Side-chain swaps in a minibinder against YwqN

The starting design was a 72-residue minibinder whose strands lay against YwqN, a putative NAD(P)H-dependent, FMN-containing oxidoreductase.

Target: MAKNIMVVTGTVRKTGNSVMLANAFVKGARHSGNAIQKVEASNRNFSPFRDKENAWRKGKPSLIEDDFNVLAPYLHVSDVLVLASPVYFGGFSGAIKIFIDNLYAYTVEHRKRNLRFSHAILLAVARDDNPDTFVGITHEFKELCRQLGIEKMDIITVPGVHERGDIDGHEALEKARELGKTIS

Starting binder: MLSLEEVKKVKDSGGQLEEEKDGKKYYYFLLPFLNSDDEDDDIYVVYDEDGDLIEFYNVNLKTGEITKVDVN

Binder strands 2 to 4 covered the target helix bearing Pro73, Tyr74 and Val77, and reached the target loop around Trp56 and Pro61. All structures and outcomes here were computed, not measured. Each step changed the baseline, meaning the best design so far.

Step 1. Tyr27Trp enlarged a strand 2 ring resting on target Lys60 and Pro61, while Glu49Tyr replaced a loop residue with no steady contact. The pair ranked worse and gave no reliable pose. The larger indole may have fitted poorly, but either swap could be responsible.

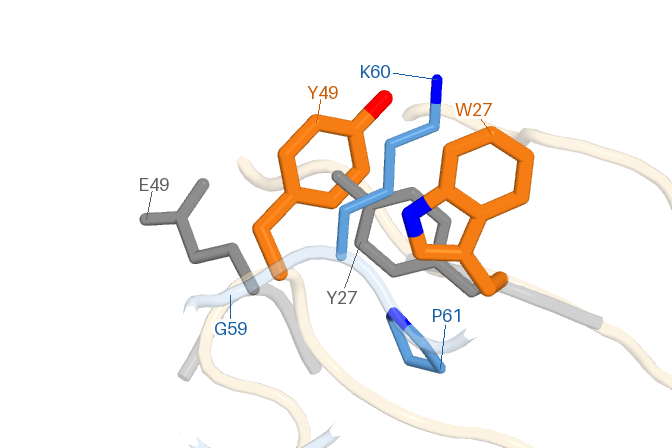
Tyr27Trp and Glu49Tyr overlaid on the earlier pose near Gly59, Lys60 and Pro61, with old side chains gray, new ones orange and target residues blue. Only one of the repeated predictions is pictured each time, with dashes for its possible hydrogen bonds; some don't hold up in repeat predictions, and the text doesn't count them.

Step 2. Tyr44Val and Tyr47Phe both fell on strand 3, where Tyr44 had no lasting target contact and Tyr47 lay against target Trp56 and Pro73. This variant ranked worse. Its placement was uncertain, so a role for the lost Tyr47 hydroxyl was only a possibility.

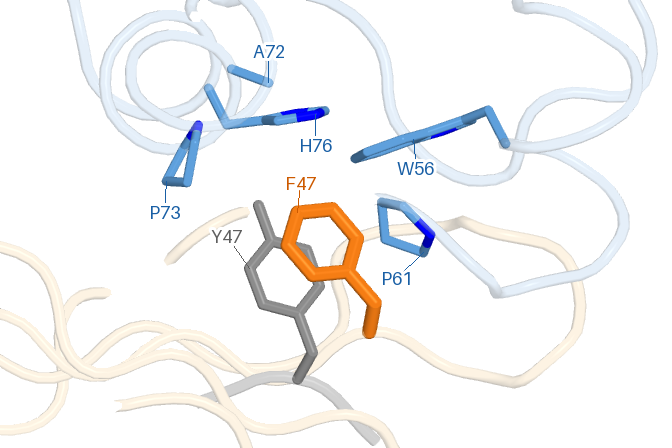
Tyr47Phe beside target Trp56, Pro61, Pro73 and His76.

Step 3. Tyr47Phe was next paired with Leu31Thr, replacing a strand 2 leucine that touched target Pro73 and Tyr74. The result ranked worse, with no dependable pose. A shorter, more polar threonine would plausibly cover those rings less well, though the missing hydroxyl could also explain it.

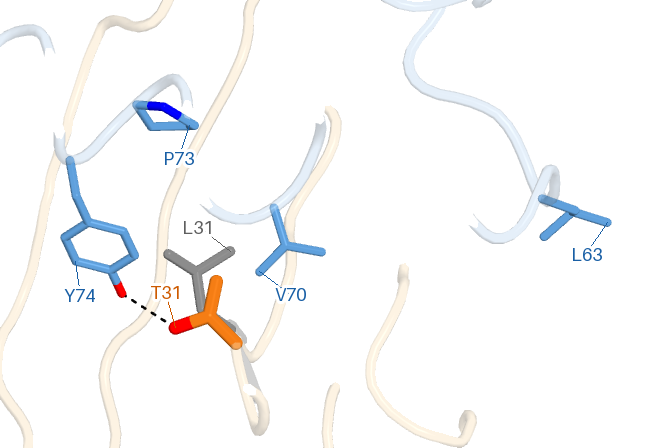
Leu31Thr near target Leu63, Val70, Pro73 and Tyr74.

Step 4. Asn35Leu changed a loop residue that grazed target Gln37, Lys38 and Arg44, and Ile43Tyr changed a strand 3 contact with target Tyr74. Together they ranked worse, and the binder could not be placed with confidence. Leucine may have suited its polar surroundings poorly, or tyrosine may have crowded the helix.

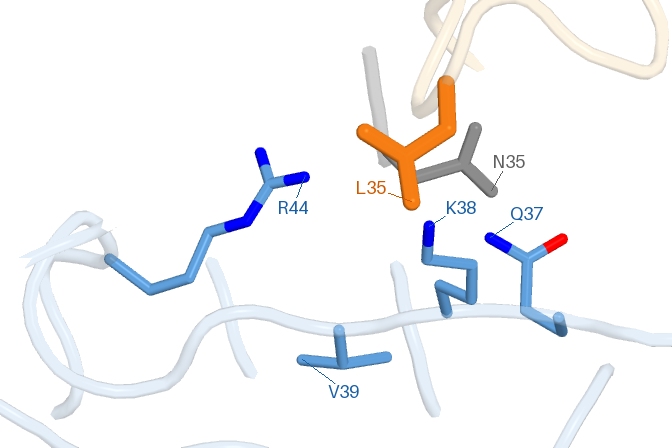
Asn35Leu near target Gln37, Lys38 and Arg44.

Step 5. Leu34Ile and Asn35Asp altered neighboring loop positions. Beside the lightly engaged Asn35, Leu34 nestled among target Gln37, Arg44, Val70, Leu71 and Tyr74, its backbone hydrogen-bonding to Arg44. The ranking hardly moved. Ile34 touched only Arg44 and Tyr74, while Asp35 formed a salt bridge with Arg44 and hydrogen bonds to the target backbone at Lys38 and Glu40. Polar gains may have offset lost packing, and neither swap was kept.

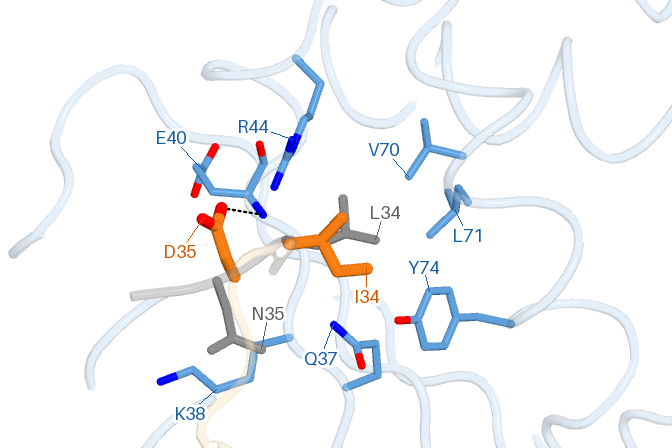
Leu34Ile and Asn35Asp among target Lys38, Glu40, Arg44 and Tyr74.

Step 6. Leu34Met replaced the same well-surrounded leucine, and Asp50Gln changed a loop residue that brushed target Trp56. The variant ranked about level, leaving the baseline in place. Met34 retained only target Val70, and Gln50 still skimmed Trp56. The contacts did not explain why losing so much packing cost so little.

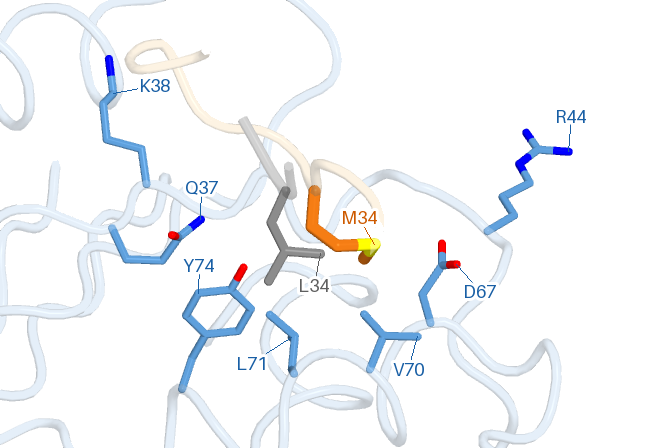
Leu34Met near target Arg44, Val70, Leu71 and Tyr74.

Step 7. Phe33Lys replaced a loop ring that just reached target Arg44, and Tyr44Phe removed a hydroxyl from a residue without steady target contact. This design ranked far better and became the baseline. Lys33 only grazed target Tyr74, and Phe44 stayed unengaged. Elsewhere, binder Asn35 gained hydrogen bonds to target Arg44 and the Lys38 backbone, Leu31 traded target Tyr74 for Leu63, and Leu34 lost target Val70. The benefit was probably indirect, perhaps through a resettled loop, and cannot be assigned to either swap.

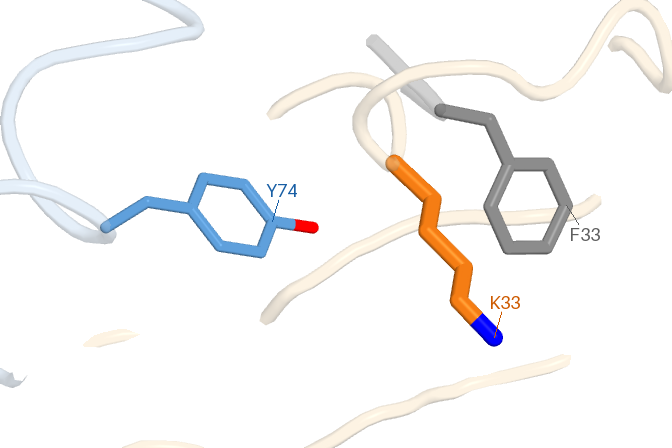
Phe33Lys beside target Tyr74.

Step 8. Tyr47Lys came with Glu49Ala. Tyr47 now sat against target Trp56, Pro61 and His76 and hydrogen-bonded to His76, whereas Glu49 scarcely met target Gly59. The pair ranked far worse. No trustworthy pose emerged, but a flexible, charged lysine seemed a poor substitute for a ring set among other rings.

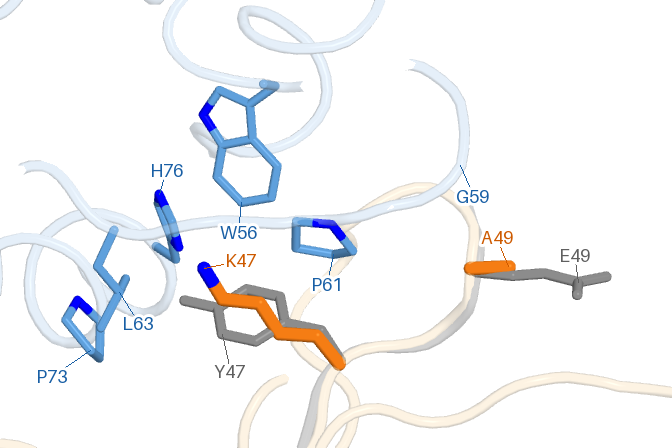
Tyr47Lys and Glu49Ala overlaid on the earlier pose near target Trp56, Gly59, Pro61 and His76.

Step 9. Asn35Trp replaced the amide bonded to target Lys38 and Arg44, and Tyr47Ser shortened the side chain against target Trp56, Pro61 and His76. Ranking far worse, this variant also lacked a reliable pose. Serine probably could not fill the tyrosine's space, and tryptophan may have disrupted the loop's hydrogen bonds.

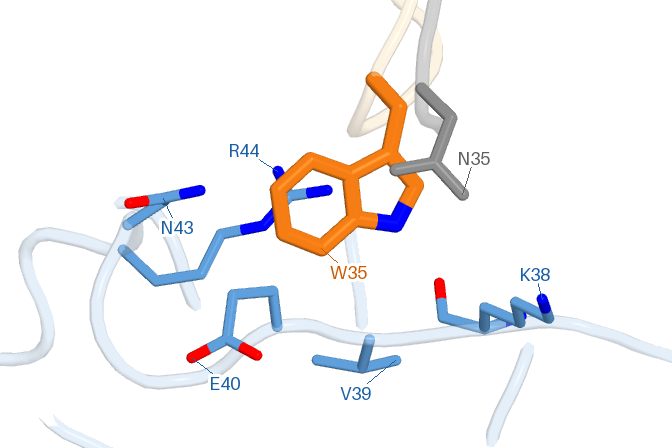
Asn35Trp overlaid on the earlier pose near target Lys38, Glu40 and Arg44.

Step 10. Phe56Met replaced a strand 4 ring spanning target Pro73, Tyr74 and Val77. Val71Ile enlarged a tail residue that touched target Val77 and bonded through its backbone to Arg116. The combination ranked worse. Met56 lost Val77, while Ile71 touched target Val77 and Arg113. The hydrogen bonds from binder Asn35 to target Arg44 and from Tyr47 to target His76 also disappeared, suggesting that the ring had helped seat the whole sheet.

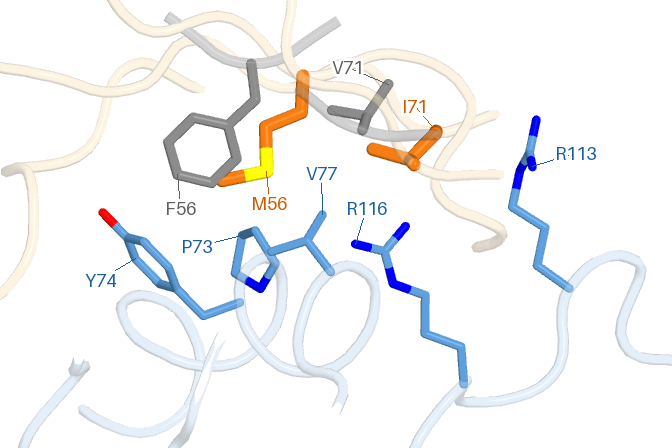
Phe56Met and Val71Ile near target Pro73, Tyr74, Val77, Arg113 and Arg116.

Step 11. Tyr27Leu removed the ring on target Lys60 and Pro61, and Leu34Met changed a residue now resting on target Leu71 and Tyr74. It ranked worse than the baseline. Met34 added target Gln37, Val39 and Arg44, but Leu27 kept only Lys60. Binder Phe29 and Leu31 lost packing, and Tyr47 lost its hydrogen bond. A looser sheet may have outweighed the extra loop contacts.

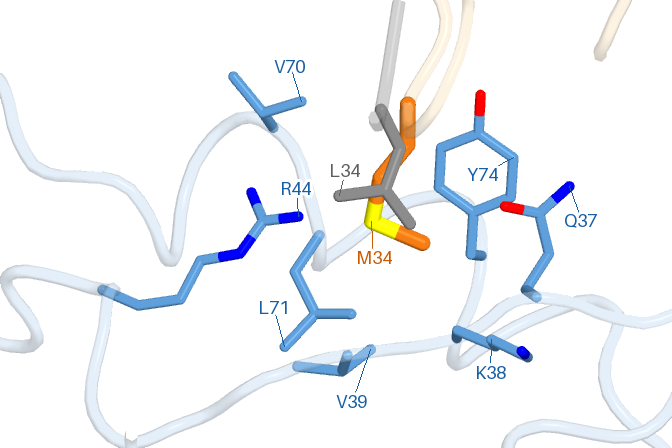
Leu34Met among target Gln37, Val39, Arg44, Leu71 and Tyr74.

Step 12. Leu53Tyr enlarged a loop residue against target His76, while Phe56Leu shrank the cover over target Pro73, Tyr74 and Val77. The design ranked far worse and had no convincing placement. Losing the ring was a plausible cause, as in step 10, although crowding by Tyr53 could have contributed.

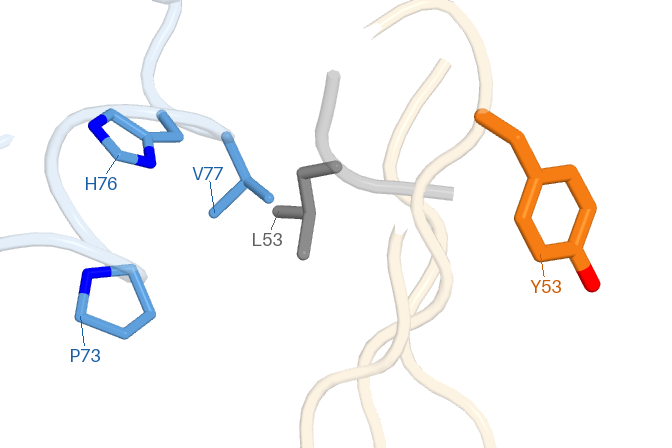
Leu53Tyr overlaid on the earlier pose near target Pro73, His76 and Val77.

Step 13. Asn35Asp and Tyr47Phe altered the side chains that hydrogen-bonded to target Lys38 and Arg44, and to His76, respectively. They ranked far worse. Asp35 merely touched Lys38, and Phe47 lay on target Pro61, Pro73 and His76 without the hydrogen bond or the Trp56 contact. Both swaps removed donors, a likely cause. Asp35 had been tolerated in step 5, but with a different partner swap and baseline.

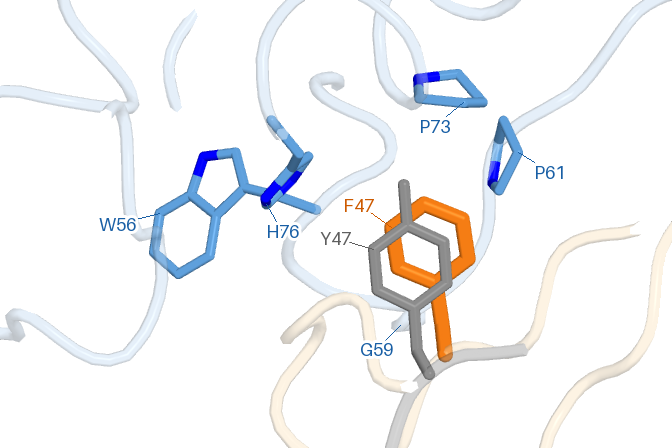
Tyr47Phe among target Trp56, Pro61, Pro73 and His76.

Step 14. Phe29Tyr added a hydroxyl to a strand 2 ring on target Leu63, and Val71Phe enlarged the tail residue beside target Val77 and Arg116. The pair ranked better and was carried forward. Tyr29 kept Leu63, touched target Pro61 and hydrogen-bonded to its backbone, although binder Tyr27 lost that proline. Phe71 lay against Val77 and Arg116, and the backbone of binder Asp70 bonded to target Asn4. Either the added polar anchor or fuller tail packing could have helped.

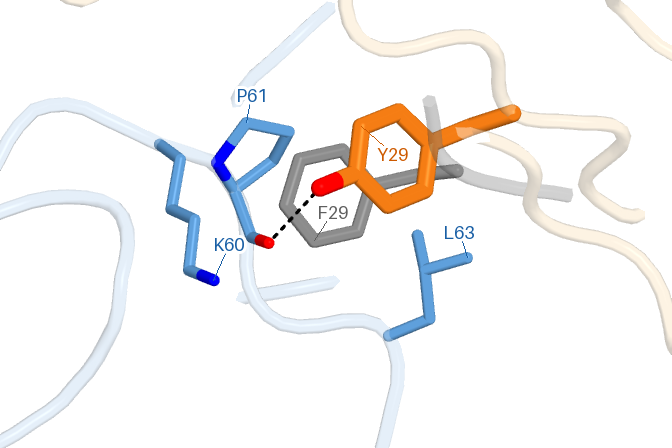
Phe29Tyr beside target Lys60, Pro61 and Leu63.

Step 15. Asp70Val and Phe71Ile changed the tail, where the Asp70 backbone bonded to target Asn4 and Phe71 covered target Val77 and Arg116. This ranked better, giving a new baseline. Val70 preserved the backbone bond, and Ile71 kept only Arg116. Binder Asn72 gained hydrogen bonds to target Asp79 and the Ala2 backbone. The beta-branched residues may have favored an extended tail that positioned Asn72.

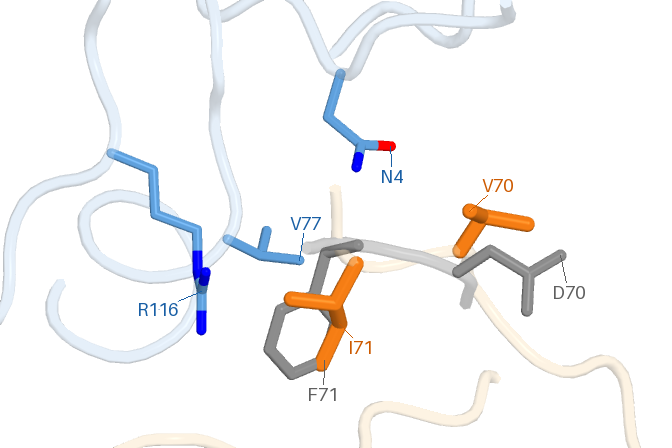
Asp70Val and Phe71Ile near target Asn4, Val77 and Arg116.

The step 15 design was the best overall. Carrying Phe29Tyr, Phe33Lys, Tyr44Phe, Asp70Val and Val71Ile, it ranked far better than the start and had a confidently predicted interface.

Final binder: MLSLEEVKKVKDSGGQLEEEKDGKKYYYYLLPKLNSDDEDDDIFVVYDEDGDLIEFYNVNLKTGEITKVVIN

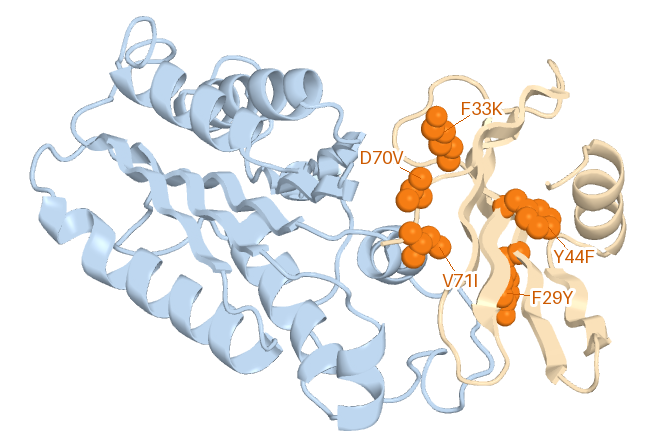
The final complex, with the target pale blue, the binder pale orange and changed side chains as orange spheres.

The predictions favored hydrophobic cover over the target's Pro73 to Val77 helix, supplied by binder Leu34, Ile43, Val45, Leu53 and an aromatic Phe56. Around it they favored tyrosines at binder positions 27, 29 and 47, the latter two combining packing with hydrogen bonds, and a small amide at 35 facing target Lys38 and Arg44. Binder Lys33 with Phe44, and Val70 with Ile71, were favored as pairs. The changes to avoid were replacing binder Tyr27, Tyr47 or Phe56, or putting a bulky hydrophobe at 35, though each was tested only alongside another swap.